# Side-chain swaps in a nanobody against a Eubacteriales N-acetyltransferase

The target, an N-acetyltransferase from Eubacteriales: MMKIETERLYIRHFVNEDASICFEGWGTDEHLGDFIMGYPMNMDQMNSFVNAMVKNTNAWVIVEKESGACIGYISFDIPYQELRIGEIGYVIGEKWHGKGYGTEAVKKMISEYLSKDRLYLIEAKCNIDNKPSLNLLEKVGFIKDGVLRKRRIDKNTGEYRDLVVYSITTNDK

The starting nanobody, numbered sequentially along its chain: QVQLQESGGGLVQAGGSLRLSCAVSGIDFSRADMYWYRQAPGKQRELVAIINKFGVTWYADSAKGRFTISRDNTKNTVYLQMDNLKPEDTAVYYCNAERSFDQYWGQGTQVTVSS

All structures and binding effects described here came from computation, and none was measured.

1. The first design swapped the nanobody's glycine 55 to asparagine and glutamate 98 to aspartate. Its predicted binding was judged equivalent to that of the starting sequence, which stayed the parent. In CDR2, position 55 only grazed the target's Ser48 with either residue. In CDR3, the shorter aspartate kept the salt bridge to the target's Arg152, so the charge pairing survived a change in reach.

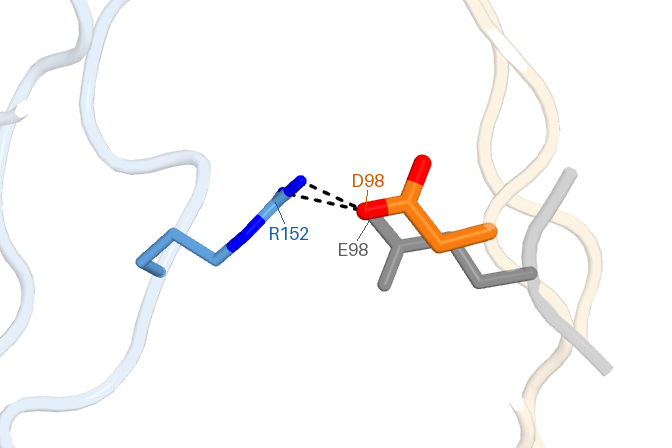
Glutamate 98 to aspartate beside the target's Arg152, with the old side chain in gray, the new one in orange and the target in blue. Throughout, dashed lines are the polar contacts of just the one model drawn; some don't hold up in repeat predictions, and the text doesn't count them.

2. Swapping tyrosine 35 to proline and phenylalanine 54 to tyrosine gave a predicted gain in affinity, and this design became the parent sequence. Pro35 in CDR1 made the same faint contact with the target's Met37 as before, and Tyr54 in CDR2 covered the same helical patch of target Phe49, Ala52 and Met53. The nanobody's Asp33 newly packed against target Met37, and its Trp105 against target Ile153. That extra packing may have helped, but neither swap could be credited alone.

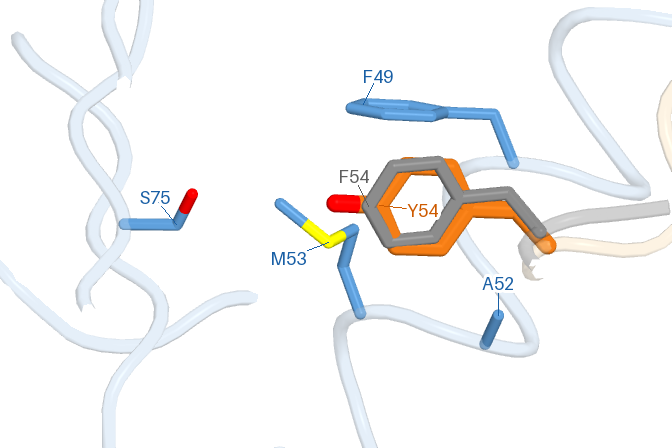
Phenylalanine 54 to tyrosine, with the target's Phe49, Ala52, Met53 and Ser75.

3. With tyrosine 54 to asparagine and glutamate 98 to glycine, the nanobody was expected to bind far more weakly than the parent sequence. No reliable bound structure emerged, leaving only the old contacts to reason from. Asparagine had no ring to cover the hydrophobic helix patch, and glycine had no charge to pair with the target's Arg152. Either loss could have been responsible.

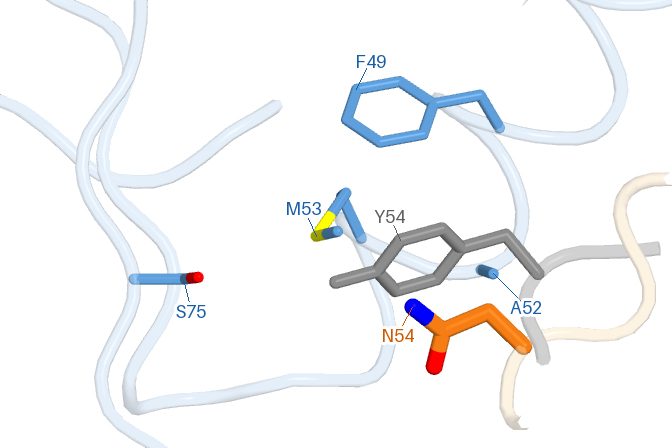
Tyrosine 54 to asparagine, with the target's Phe49, Ala52, Met53 and Ser75.

4. Predicted binding improved after glutamate 98 to aspartate and phenylalanine 101 to glycine, and both swaps were carried forward. Asp98 held the salt bridge to the target's Arg152 and also packed against its Met37. In CDR3, Phe101 had rested on target Lys125, Arg152 and Leu163, whereas Gly101 hydrogen-bonded through its backbone to target Arg151. Shedding the ring may have let the loop settle more comfortably against that strand.

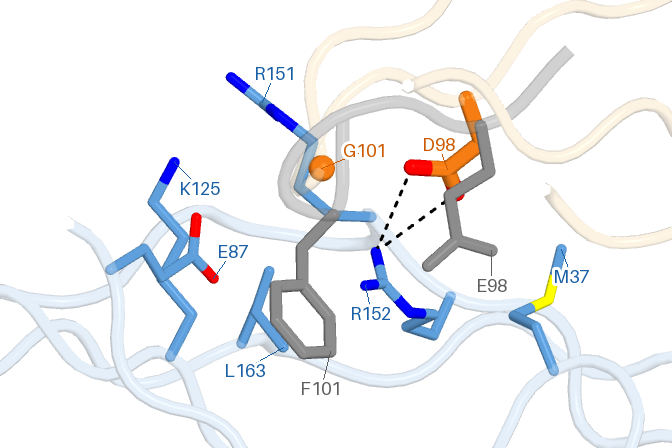
Phenylalanine 101 to glycine and glutamate 98 to aspartate, with the target's Met37, Glu87, Lys125, Arg151, Arg152 and Leu163.

5. Glycine 101 to leucine was compared with the new parent sequence, and its predicted binding was judged worse. The backbone hydrogen bond to the target's Arg151 disappeared, and the leucine merely brushed target Glu123 and Lys125. Its hydrophobic bulk apparently earned little beside these charged residues.

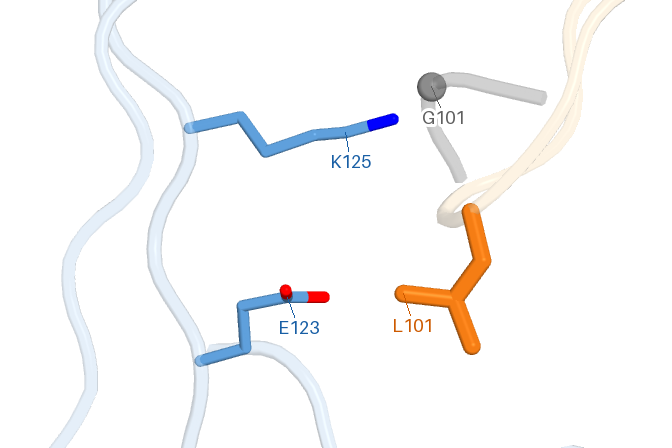
Glycine 101 to leucine near the target's Glu123 and Lys125, with the earlier binder laid onto the new pose.

6. The design with arginine 31 to asparagine and aspartate 98 to tyrosine showed a computed loss in affinity. Arg31 in CDR1 had formed a salt bridge with the target's Asp77 and packed against its Pro79, while asparagine found no lasting contact. Tyr98 still lay against target Met37 and Arg152 but offered no negative charge. Giving up salt bridges in both loops was a plausible cause, though their separate costs were unknown.

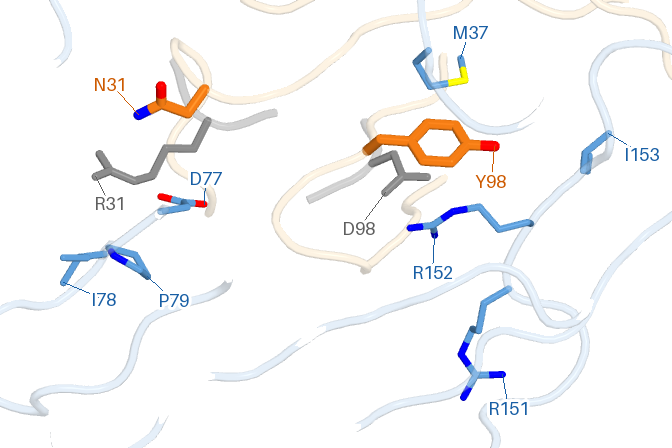
Aspartate 98 to tyrosine and arginine 31 to asparagine, with target residues including Met37, Asp77, Pro79 and Arg152.

7. Aspartate 33 to phenylalanine with serine 100 to glutamate probably bound far worse, according to the prediction, and the model could not place the nanobody with confidence. In the parent sequence, Asp33 had packed against the target's Met37, and Ser100 in CDR3 had hydrogen-bonded to target Glu87 and Lys125. A glutamate there might have been repelled by Glu87, or the new ring at 33 might have crowded Met37.

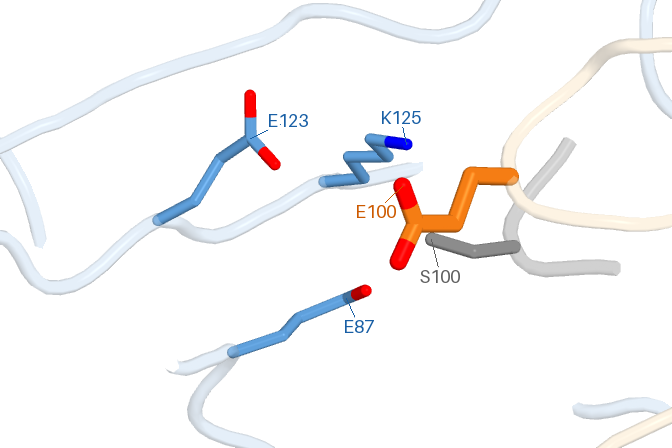
Serine 100 to glutamate near the target's Glu87, Glu123 and Lys125, with the variant laid onto the earlier design's pose.

8. Modelled binding deteriorated after threonine 57 to asparagine and glycine 101 to tryptophan. Asn57 in CDR2 kept the backbone hydrogen bond to the target's Gln45 and added one from its side chain. Trp101 hydrogen-bonded to target Glu123 and packed against target Lys125, but the backbone bonds from position 101 to target Arg151 and from Ser100 to Lys125 were lost. The new contacts seemingly did not repay the disturbance to CDR3.

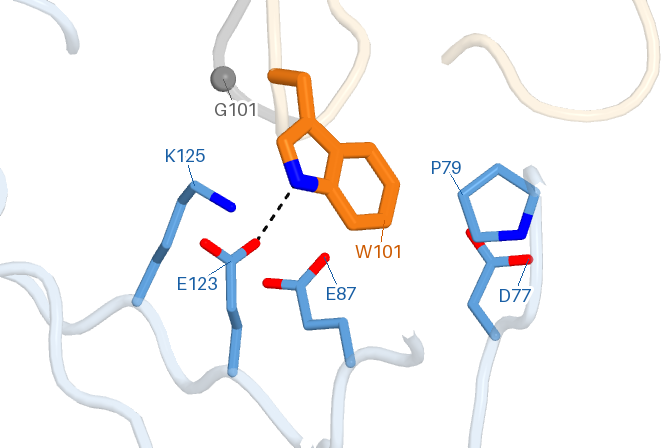
Glycine 101 to tryptophan near the target's Glu87, Glu123 and Lys125, with the earlier binder laid onto the new pose.

9. Proline 35 to tyrosine and tyrosine 54 to phenylalanine together reversed design 2, and predicted binding was judged worse than the parent's. Both positions kept their partners, the target's Met37 for 35 and the helix patch for 54, although the nanobody's Asn52 stopped packing against target Gly38. The contacts explained little, but Pro35 and Tyr54 had now been favored as a pair in two backgrounds.

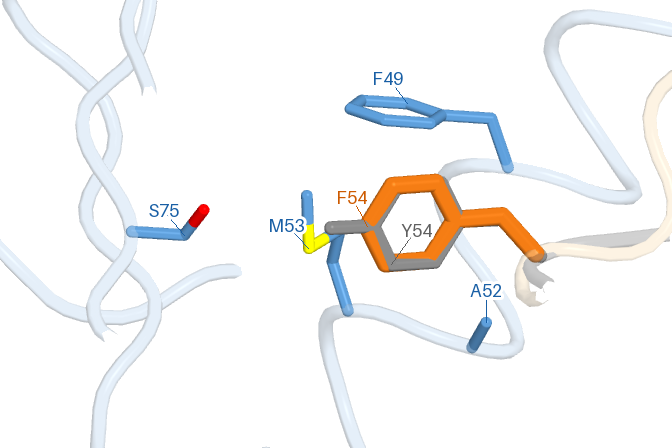
Tyrosine 54 to phenylalanine, with the target's Phe49, Ala52, Met53 and Ser75.

10. Glycine 101 to alanine brought no real change in predicted affinity, and the parent sequence kept its glycine. Alanine packed against the target's Arg151, where glycine had made a backbone hydrogen bond. A methyl group was presumably small enough to leave the loop beside that residue, which leucine and tryptophan had not done.

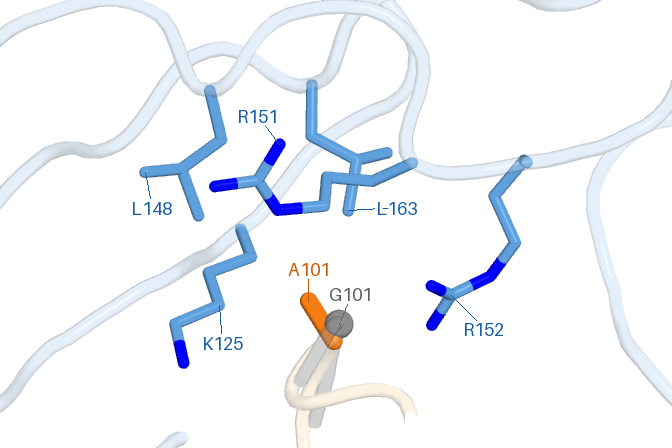
Glycine 101 to alanine, with the target's Lys125, Leu148, Arg151, Arg152 and Leu163.

11. The design carrying valine 56 to tyrosine and threonine 57 to valine was expected to bind worse. Val57 preserved the backbone bond to the target's Gln45. Tyr56 gained a hydrogen bond to the backbone of target Tyr39 but lost valine's contact with target Phe49. Nearby, the nanobody's Asn52 lost its hydrogen bonds to the backbone of target Met37 and Gly38, suggesting that the larger ring had shifted CDR2.

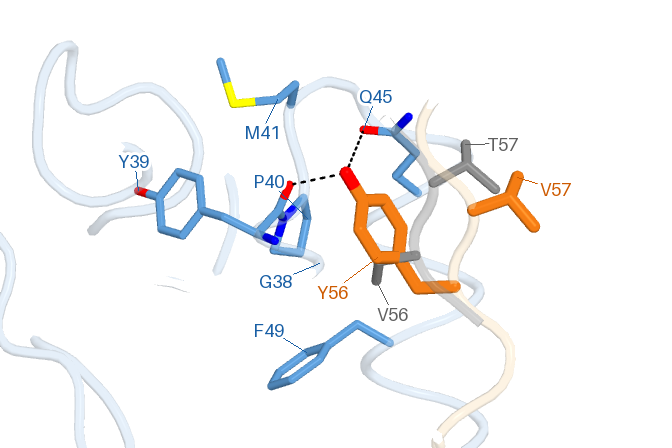
Valine 56 to tyrosine and threonine 57 to valine, with the target's Gly38, Tyr39, Pro40, Met41, Gln45 and Phe49.

12. Computed binding weakened after glycine 101 to phenylalanine. The ring lay against the target's Pro79 and Glu87, and the backbone bond to target Arg151 was gone. The nanobody's Arg31 also lost its packing on Pro79, and its Ser100 a hydrogen bond to target Lys125. Because Asp98 stayed in place, this comparison isolated one swap from design 4 and showed that the predictions favored glycine over phenylalanine in its own right.

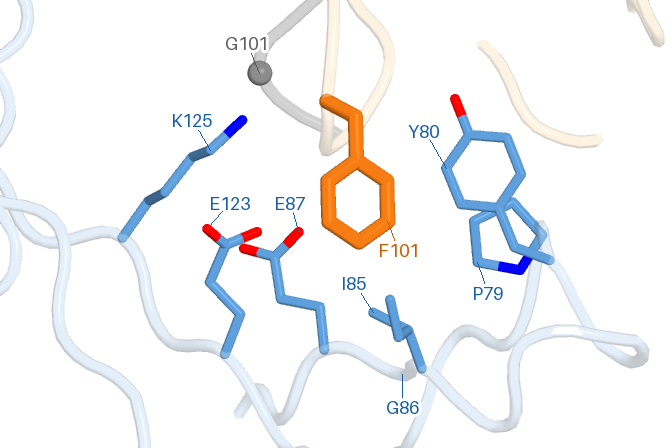
Glycine 101 to phenylalanine near the target's Pro79, Glu87 and Lys125, with the earlier binder laid onto the new pose.

13. Asparagine 52 to lysine with serine 100 to glutamate was judged far worse than the parent sequence in predicted binding, and gave no dependable complex. Asn52 in CDR2 had nestled against the backbone of the target's Met37 and Gly38, perhaps too tight a spot for lysine. Glu100 again risked repulsion from target Glu87. Its presence here and in design 7 made it a suspect, but it was never tested alone.

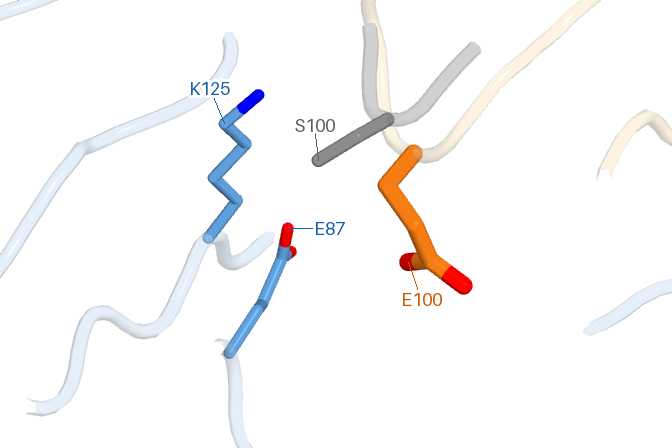
Serine 100 to glutamate, with the target's Glu87 and Lys125.

14. Tyrosine 54 to asparagine with glycine 101 to leucine produced a large predicted loss in affinity, and the binding geometry was left uncertain. Leu101 alone had caused a smaller loss in design 5, so Asn54 likely added to the damage. As in design 3, a small polar side chain seemed a poor match for the target's Phe49, Ala52 and Met53.

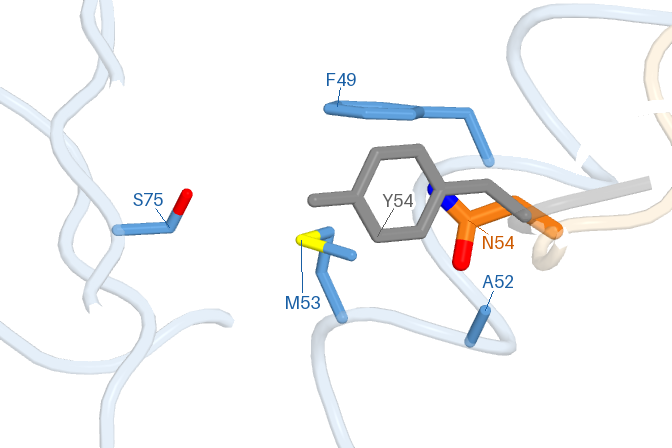
Tyrosine 54 to asparagine, with the target's Phe49, Ala52, Met53 and Ser75.

15. With asparagine 52 to valine and glycine 55 to phenylalanine, the nanobody was expected to bind about equally well, and the parent sequence was retained. Val52 replaced the hydrogen bonds to the target's Met37 and Gly38 with packing against both, while Phe55 made no persistent contact. A compact fit at 52 may therefore have mattered more than the hydrogen bonds themselves.

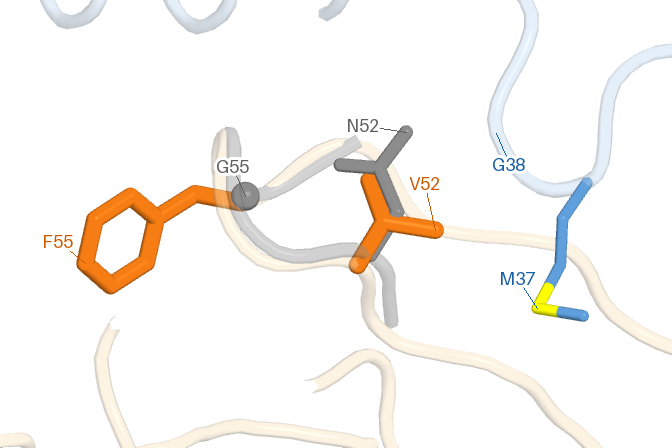
Asparagine 52 to valine and glycine 55 to phenylalanine, with the target's Met37 and Gly38.

16. Predicted binding deteriorated sharply after asparagine 52 to glutamine and glycine 55 to asparagine. Gln52 kept the hydrogen bond to the backbone of target Met37 but lost the one to target Gly38, and the nanobody's Asp33 and Val56 also lost packing on that loop. Asn55 made no stable contact and had been tolerated in design 1. Glutamine's extra length was the likelier cause, consistent with the lysine and valine designs.

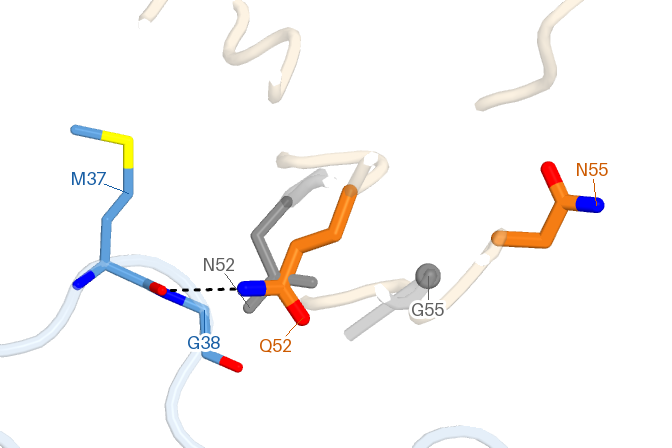
Asparagine 52 to glutamine and glycine 55 to asparagine, with the target's Met37 and Gly38.

17. Aspartate 102 to valine was judged better in predicted binding and became the parent sequence. The aspartate in CDR3 had held no consistent contact, even with arginines nearby, whereas valine packed against the target's Arg151. The nanobody's Gly101 now hydrogen-bonded through its backbone to target Arg152. An arginine has a nonpolar stem beneath its charged tip, and valine may have benefited from resting on it.

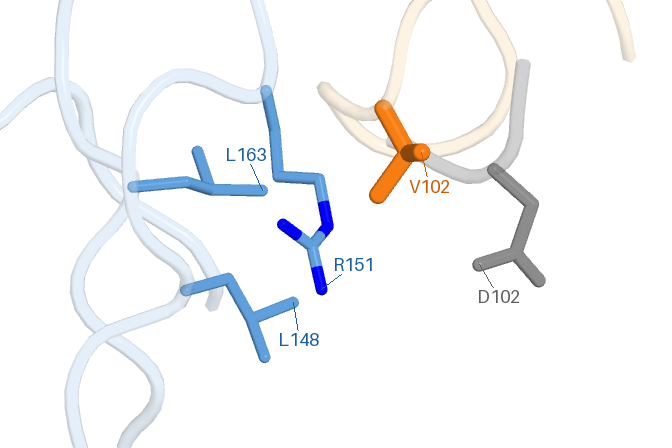
Aspartate 102 to valine, with the target's Leu148, Arg151 and Leu163.

18. Tyrosine 54 to histidine with glycine 101 to lysine gave a predicted loss in affinity. His54 still covered the helix patch, though with a smaller, more polar ring. Lys101 kept the backbone bond to the target's Arg152 and packed against its Lys125 and Leu163, but Val102 lost its hold on target Arg151, and framework Tyr37 on target Ile153. A long, positive side chain may have fitted poorly among these basic residues, although histidine could have shared the blame.

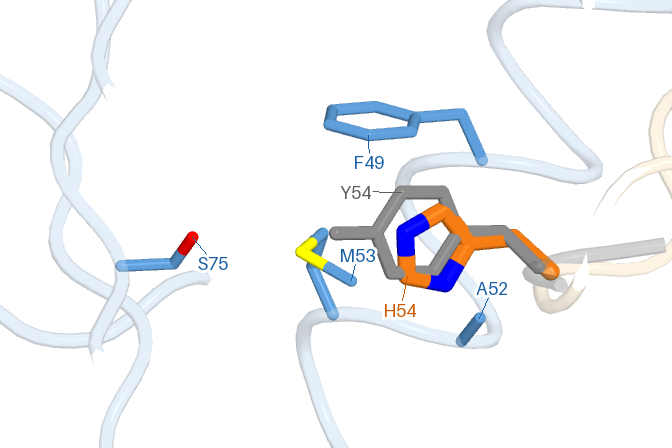
Tyrosine 54 to histidine, with the target's Phe49, Ala52, Met53 and Ser75.

Design 17 was the best overall, with predicted binding far better than the start and a confidently modelled interface. It carried tyrosine 35 to proline, phenylalanine 54 to tyrosine, glutamate 98 to aspartate, phenylalanine 101 to glycine and aspartate 102 to valine.

Its sequence was: QVQLQESGGGLVQAGGSLRLSCAVSGIDFSRADMPWYRQAPGKQRELVAIINKYGVTWYADSAKGRFTISRDNTKNTVYLQMDNLKPEDTAVYYCNADRSGVQYWGQGTQVTVSS

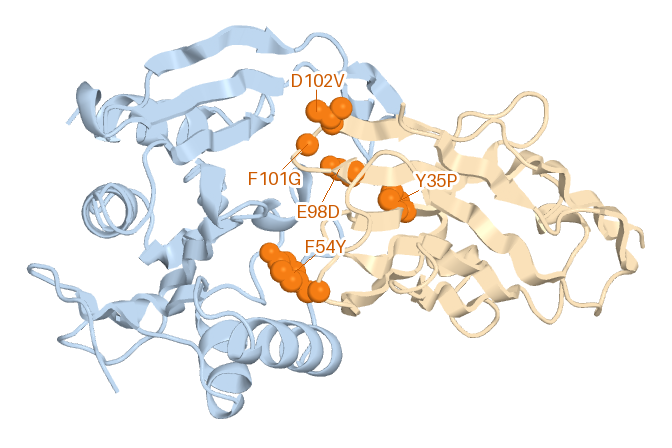
The whole final complex, with the target in pale blue, the binder in pale orange and the side chains that differ from the start as orange spheres.

In CDR1 and CDR2, the predictions favored an aromatic ring at 54 over the target's Phe49, Ala52 and Met53, with tyrosine there and proline at 35 the preferred pair. They favored compact residues at 52, against target Met37 and Gly38, and at 56, beside the helix. The best design also kept salt bridges from Arg31 and Arg99 to target Asp77, and from Asp98 to target Arg152.

Further along CDR3, the predictions favored serine at 100 beside target Glu87, glycine or alanine at 101, and valine at 102 against target Arg151. Gln103 and the framework's Tyr37 and Trp105 completed the hold on the target strand from Arg151 to Ile153.

The clearest thing to avoid was bulk at 101, which was disfavored even when it made new contacts. Designs with long side chains at 52, asparagine at 54, tyrosine at 56, glutamate at 100 or broken salt bridges also had weaker predicted binding, though each of those warnings rested on paired swaps.